# Substitutions in a nanobody against a Streptomyces DUF3006 protein

The target is a DUF3006 domain-containing protein from Streptomyces. The site spans loops, strands and a helix, mixing hydrophobic surfaces with charged side chains.

Target sequence: MSPTLHHEYDVRVLAVRPWGLDVVLPDGAAGQIVNAKDPHWPDGDQEASVATVIRAVVLDDERDPVRLSALADDRAIARSLREGAAG

Starting nanobody: EVQLVESGGGVVQPGGSLRLSCAASGFTFSIYNMYWYRQAAGIERELIASISTGGETKYVDSVKGRFTISRDNSENTMYLQMNSLRAEDTGLYYCAADPSNPLVRSYDYWGQGTLVTVSS

Computed backbone of the complex, before any changes:
């Protein structure tokens, strides 16, 4: 039951912390999105995202909880890396 | 070996100023986003300022207008100018870096922190 590097998941936001978001992945695994990887930091309403589902990509699968990004550019680049890693 | 070394912390009176530096080595500084975090006693570290590879800056409301983040790519150094310091600014200040895009695995790099104490 391990999230996969550079794969995207629909994650549910559990809490807002001073460093970012606690999230949970569909299989129940814990994840974190640091504020630098949240498009709503610093000017958006991060608390409005609590209990919602957002699309995020795994950037570091060697941590527990895993690290993800909700940035659209990161998701697009990770898709390219996923496809290149098959070679 | 990647290193981030903070300096410039110290003890100041309320209303005072400090300038923190973060000297970087071991990576191509110009393609990394840079960050300042602070950690007060008893709470989790907070991201307070960021500066992108292109020089775009962002700040949390509690420091906006008082703190200025900057970078000098020719010196591989990031700075935080802190003015109008308040007691609630007391804490350990860390610099951090990550690449501007996700590489194979996106490591974030951290310094050891420099202590800022604001007391009368």
């Amino acid at each position: 039951m391990s999230p996969t590097l550079h794969h995207e998941y629909d994650v549910r936001v559990l809490a807002v912390r001073p460093w970012g978001l606690d999230v949970v992945l569909p299989d129940g695994a814990a994840g974190q999105i640091v504020n630098a990887k949240d498009p709503h930091w610093p000017d958006g309403d991060q608390e409005a995202s609590v209990a919602t589902v957002i699309r995020a990509v795994v950037l570091d699968d060697e941590r527990d909880p895993v690290r993800l990004s909700a940035l659209a550019d990161d998701r697009a680049i990770a898709r390219s890396l996923r496809e290149g890693a098959a070679g | 070996e990647v290193q981030l070394v903070e300096s410039g912390g110290g003890v100041v009176q309320p209303g005072g100023s400090l300038r923190l530096s973060c000297a970087a080595s071991g990576f191509t500084f110009s393609i990394y986003n840079m960050y300042w975090y602070r950690q007060a006693a008893g709470i989790e570290r907070e991201l307070i300022a960021s500066i992108s590879t292109g020089g775009e800056t962002k700040y949390v409301d509690s420091v906006k207008g008082r703190f200025t983040i900057s970078r000098d790519n020719s010196e591989n150094t990031m700075y935080l100018q802190m003015n109008s310091l308040r007691a609630e600014d007391t804490g350990l200040y860390y610099c951090a870096a990550d690449p501007s895009n996700p590489l194979v695995r996106s490591y974030d790099y951290w310094g050891q922190g420099t202590l800022v104490t604001v007391s009368s």

Numbering runs sequentially along each chain, without an antibody scheme. The nanobody's framework, CDR1 and CDR2 meet the target around P18, W19, A36 and W41. Its CDR3 reaches target K37, the stretch from L59 to R67, and the helix bearing D74 and I77.

All structures and outcomes here are computed, and no binding has been measured. Each round tests a substitution against the baseline, the best design so far.

## 1. L103A

Binder L103, in CDR3, grazes target H6 and L81. Does L103A favour binding or disfavour it?

It favours predicted binding and joins the baseline. A103 packs against target L81, and binder P102 gains a backbone hydrogen bond to target H6, although CDR3 gives up some other contacts. The smaller side chain may let the loop settle more comfortably.

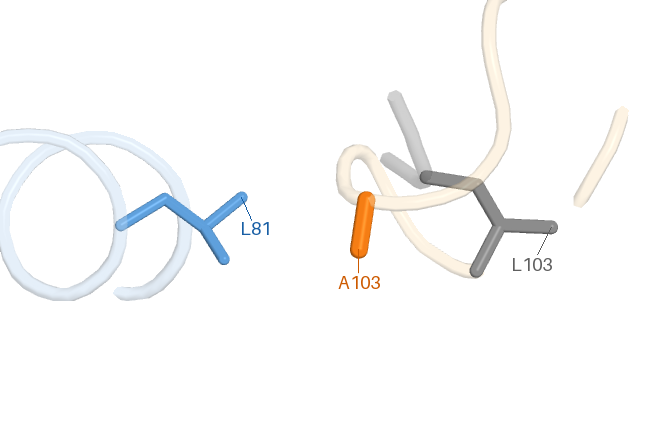
L103A beside target L81, with the old side chain gray, the new one orange and target residues blue. These views use one predicted model apiece and draw its polar contacts as dashes; the description keeps to bonds found in a majority of the models.

## 2. R105K

Binder R105, in CDR3, forms salt bridges with target D61 and E62. What is the verdict on R105K: tighter, looser or the same binding?

About the same, as modelled, so R105 stays. Lysine pairs only with target E62, suggesting that the bridge to target D61 is dispensable here.

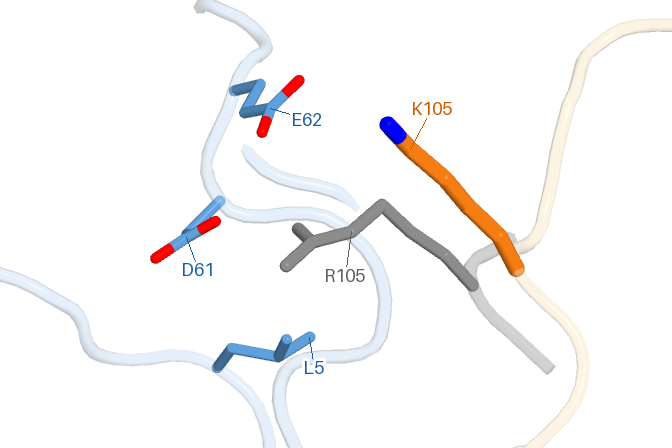
R105K with target L5, D61 and E62.

## 3. Y35R

Binder Y35, in CDR1, rests against target A36. Which binds more strongly, Y35R or the baseline?

The baseline, by a wide predicted margin. Arginine still touches A36, but binder D108 loses its salt bridges to target R63 and R67. A positive charge probably suits this small nonpolar contact less well than an aromatic ring does.

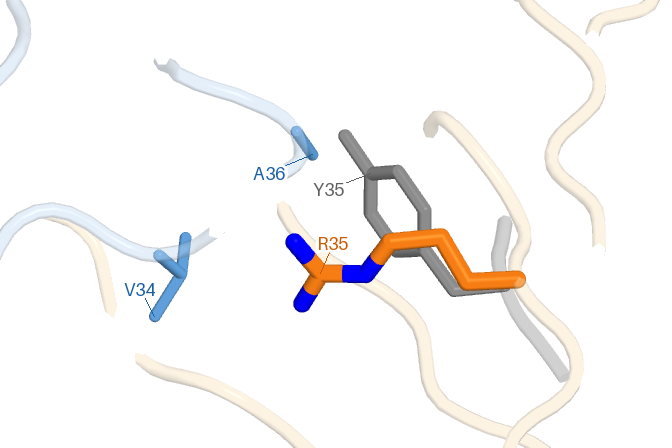
Y35R with target V34 and A36.

## 4. R105P

Binder R105 pairs with acidic target D61 and E62. Does R105P help binding or hinder it?

Neither, the prediction suggests, and the baseline stands. Proline makes no lasting target contact. Its rigidity might offset the lost salt bridges, or they may contribute little in this design.

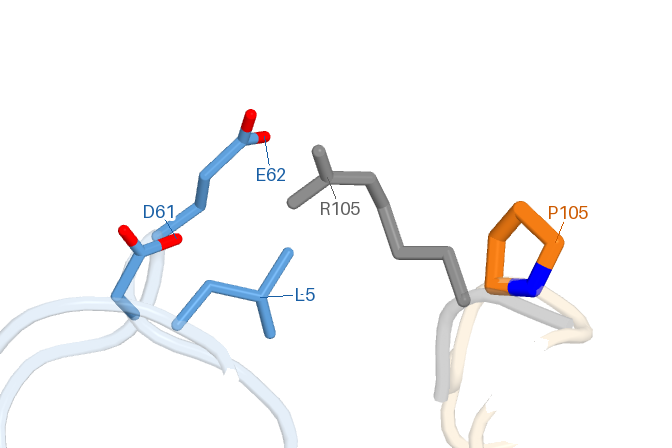
R105P with target L5, D61 and E62.

## 5. S100G

Binder S100, in CDR3, only brushes target D74. Is binding with S100G tighter, looser or the same?

Predicted binding is much the same, so serine remains. Glycine has no stable contact with the target, and the serine hydroxyl seems to add little.

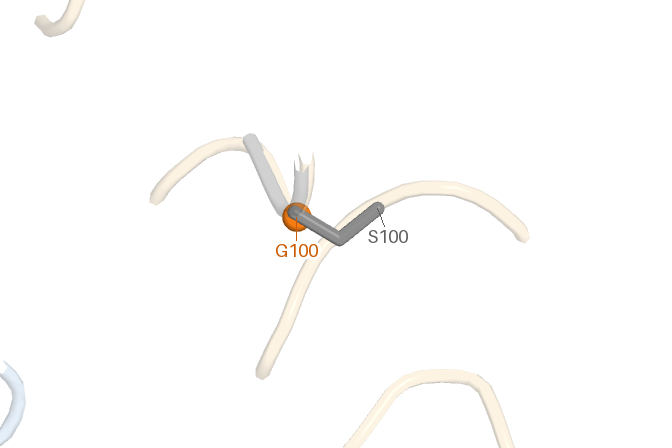
S100G, with no target residue near enough to draw.

## 6. Y59R

Binder Y59, in CDR2, lies just within reach of target P42. Rank Y59R against the baseline: which binds more strongly?

Neither; they look equivalent in the model, and Y59 is kept. Arginine also skims P42, while binder R45 loses a backbone hydrogen bond to target W19. Position 59 is probably too peripheral to matter much.

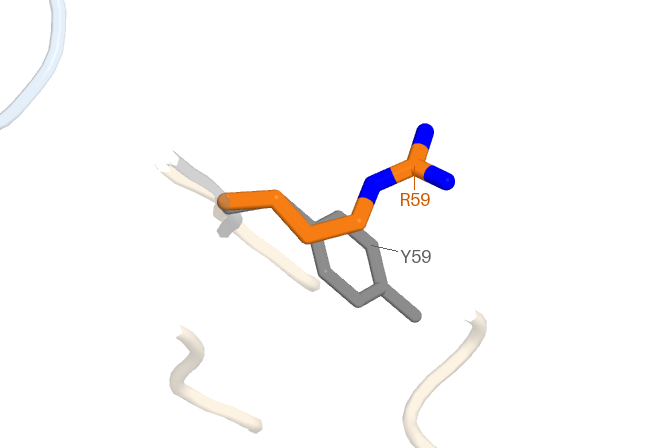
Y59R, with no target residue within drawing range.

## 7. D98F

Binder D98, in CDR3, forms a salt bridge with target K37. Does D98F favour binding or disfavour it?

It disfavours computed binding and is dropped. Phenylalanine lies against target V34 and binder N101 gains contact with target I77, but the K37 bridge disappears, as does binder D108's bridge to target R67. A bulky ring may fit poorly where a small acid sat.

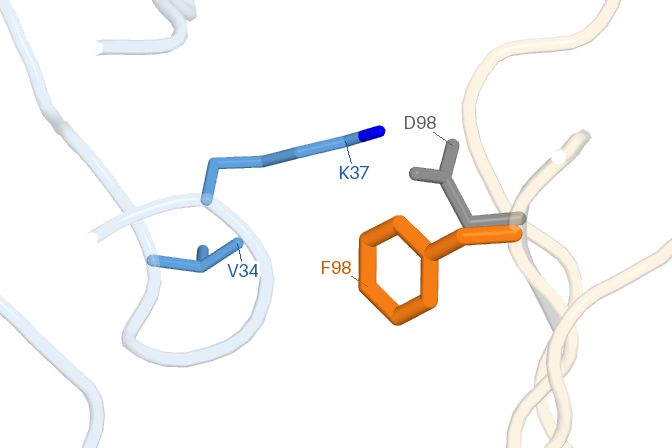
D98F with target V34 and K37.

## 8. D108E

Binder D108, late in CDR3, pairs with target R63 and R67. What is the verdict on D108E: tighter, looser or unchanged?

Tighter, by prediction, so E108 enters the baseline. It bridges only to R67, but binder R105 now packs against target D60, and binder S106 regains a backbone hydrogen bond with target L59 lost in round 1. The extra methylene may preserve the charge pair while letting the loop sit better.

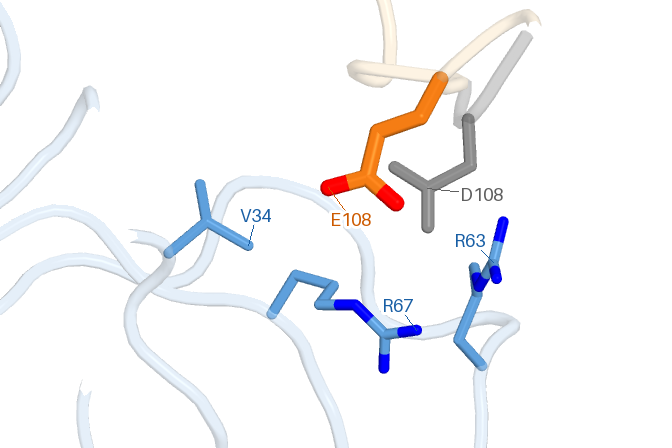
D108E with target V34, R63 and R67.

## 9. S52E

Binder S52, in CDR2, has no consistent target contact. Which binds more strongly, S52E or the baseline?

The prediction puts them level, so S52 stays. Glutamate finds no partner either. Binder D98 loses its salt bridge to target K37 without evident cost, which suggests that this bridge alone is not decisive.

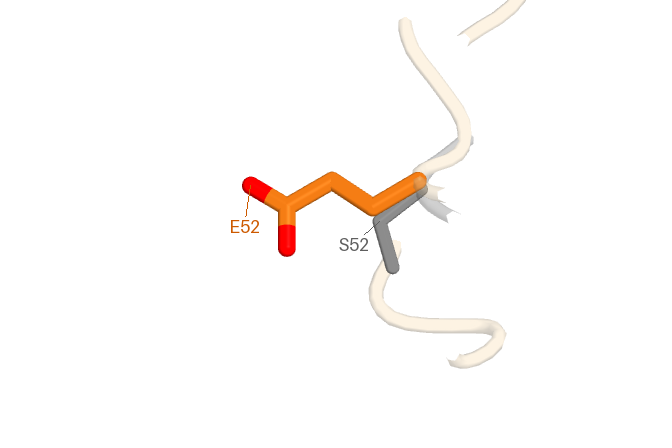
S52E, with no target residue close enough to show.

## 10. A103K

Binder A103 sits against target L81. Does A103K help binding or hinder it?

It is predicted to hinder it, and alanine is retained. Lysine only grazes target H6 and L81. Neighbouring CDR3 residues gain packing, but binder E108 loses its bridge to target R67. Since leucine also trails alanine, this spot probably prefers a small side chain.

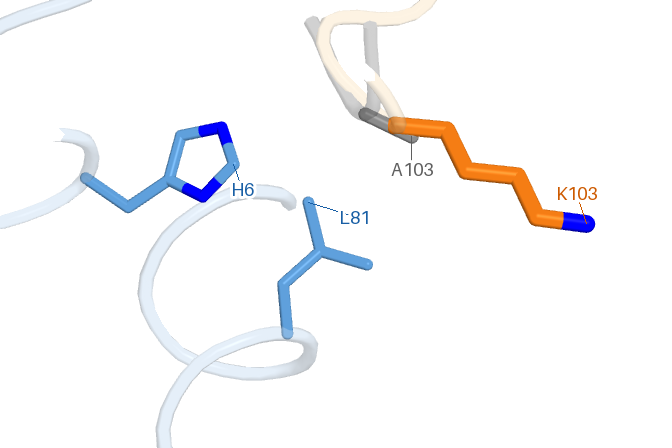
A103K with target H6 and L81.

## 11. R105I

Binder R105 now forms salt bridges with target D60, D61 and E62. Is binding with R105I tighter, looser or the same?

Looser, as computed, so arginine stays. Isoleucine holds no steady contact with the target. Lost charge cannot be the whole explanation, because proline was tolerated. The branched side chain may suit the loop poorly, or arginine may matter more now that it reaches D60.

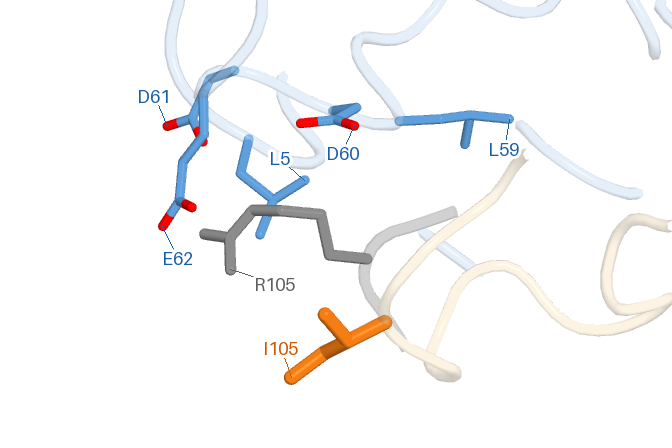
R105I with target L5, L59, D60, D61 and E62.

## 12. P102W

Binder P102, in CDR3, packs against target D74 and I77, and its backbone hydrogen-bonds to target H6. Rank P102W against the baseline: which binds more strongly?

Neither stands out in the model, so proline remains. Tryptophan covers target L59, D74, I77 and L81, and the H6 bond passes to binder V104. Binder A103 loses its contact with L81, so gains and losses may cancel.

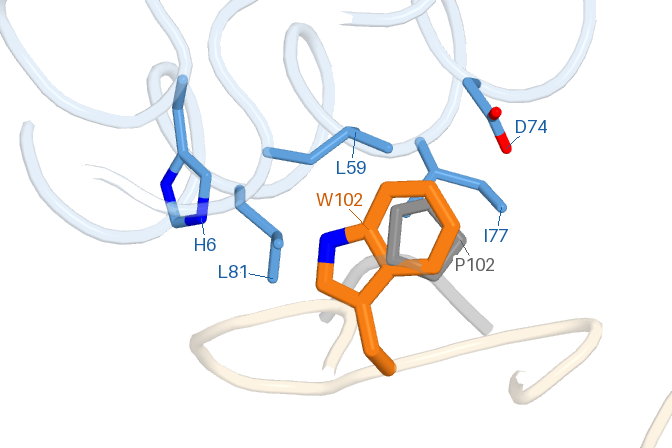
P102W with target H6, L59, D74, I77 and L81.

## 13. S100A

In the current baseline, binder S100 makes no persistent target contact. Does S100A favour binding or disfavour it?

It favours modelled binding and is carried forward. Alanine has no steady partner either, so contacts do not explain the gain. Its backbone preferences might support the loop's shape better than serine or the flexible glycine tried on an earlier baseline.

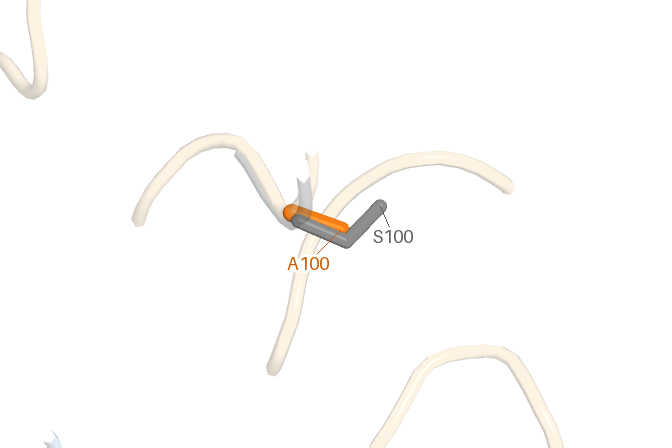
S100A, with no target residue near enough to appear.

## 14. E108D

Binder E108 pairs with target R67. What is the verdict on E108D: tighter, looser or the same?

Looser in the prediction, so glutamate is kept. Aspartate bridges to both target R63 and R67 and also packs against R63, yet fares worse. As in round 8, reach seems to count for more than an added salt bridge.

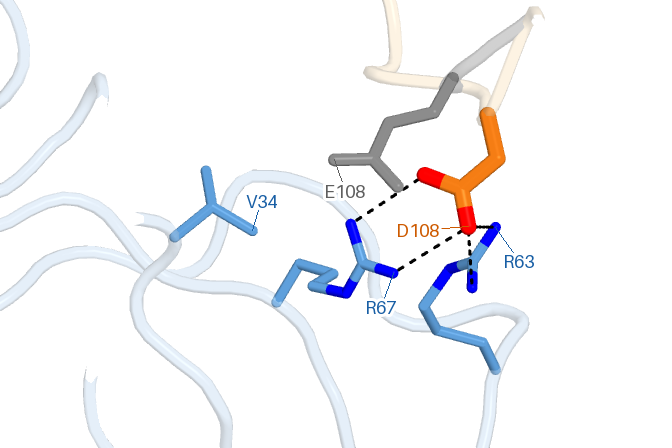
E108D with target V34, R63 and R67.

## 15. P102N

Binder P102 lies against target L59, D74 and I77, with its backbone bonded to target H6. Which binds more strongly, P102N or the baseline?

The baseline is expected to, and it stands. Asparagine keeps those contacts and adds a hydrogen bond to the D74 backbone. Given that tryptophan was tolerated, a polar amide may be a poor match for this largely hydrophobic patch.

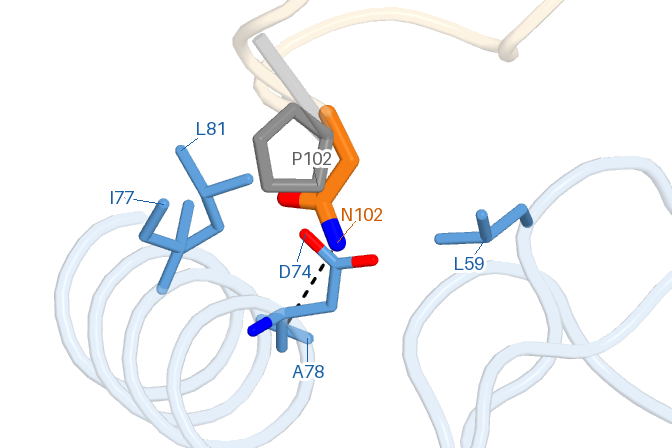
P102N with target L59, D74, I77, A78 and L81.

## 16. D98Y

Binder D98 pairs with target K37. Does D98Y help binding or hinder it?

It greatly hinders predicted binding, and D98 stays. Tyrosine rests on target V34 and A36 and forms no salt bridge. That bridge was lost harmlessly in round 9, so aromatic bulk or removal of the negative charge probably contributes, as with phenylalanine.

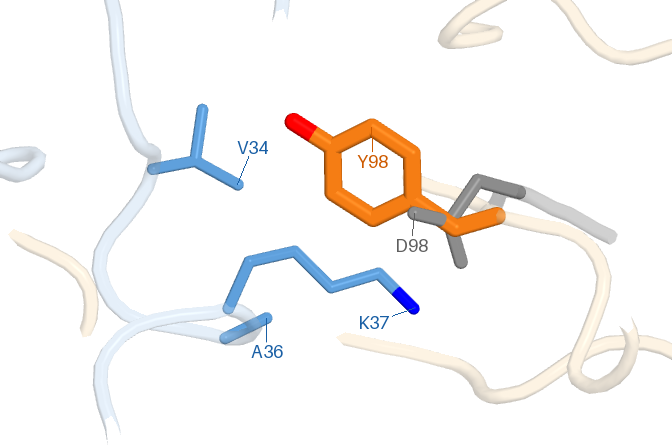
D98Y with target V34, A36 and K37.

## The resulting design

The best design is L103A+D108E+S100A. It is predicted to bind far better than the starting nanobody, and its interface is modelled with confidence.

Final sequence: EVQLVESGGGVVQPGGSLRLSCAASGFTFSIYNMYWYRQAAGIERELIASISTGGETKYVDSVKGRFTISRDNSENTMYLQMNSLRAEDTGLYYCAADPANPAVRSYEYWGQGTLVTVSS

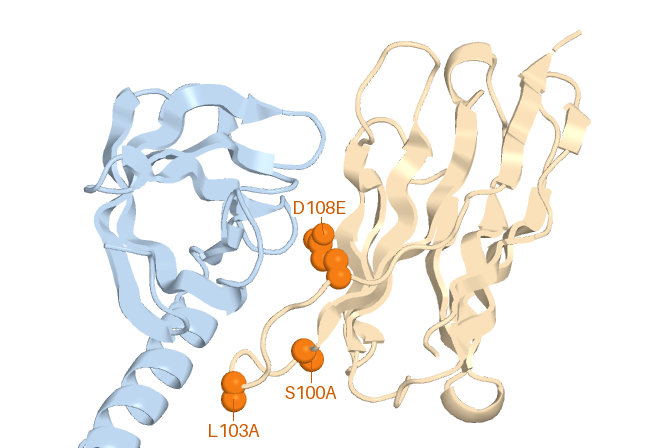
The final complex, with the target pale blue, the binder pale orange and side chains that differ from the start as orange spheres.

## What this target wants from a binder

In the models, binder Y37 and E44 to L47 engage the target around R17, P18 and W19, while binder L47, S50, K58 and V60 surround target W41. These positions were not varied, so their preferences are untested.

The predictions favour tyrosine at binder position 35 against target A36, and aspartate at 98 facing target K37. Further along CDR3, they favour alanine at 100, a nonpolar residue at 102 against target L59 and I77, and a small alanine at 103 beside target L81. Arginine at binder 105 suits the target's acidic D60 to E62 stretch, though lysine and proline were tolerated on an earlier baseline. At binder 108, glutamate is the preferred partner for target R67.

The predictions argue most strongly against arginine at binder 35 and tyrosine at 98, and also against phenylalanine at 98, asparagine at 102, long side chains at 103, isoleucine at 105 and aspartate at 108. Overall, they favour small adjustments to the fit of CDR3, and extra contacts alone do not reliably improve a design.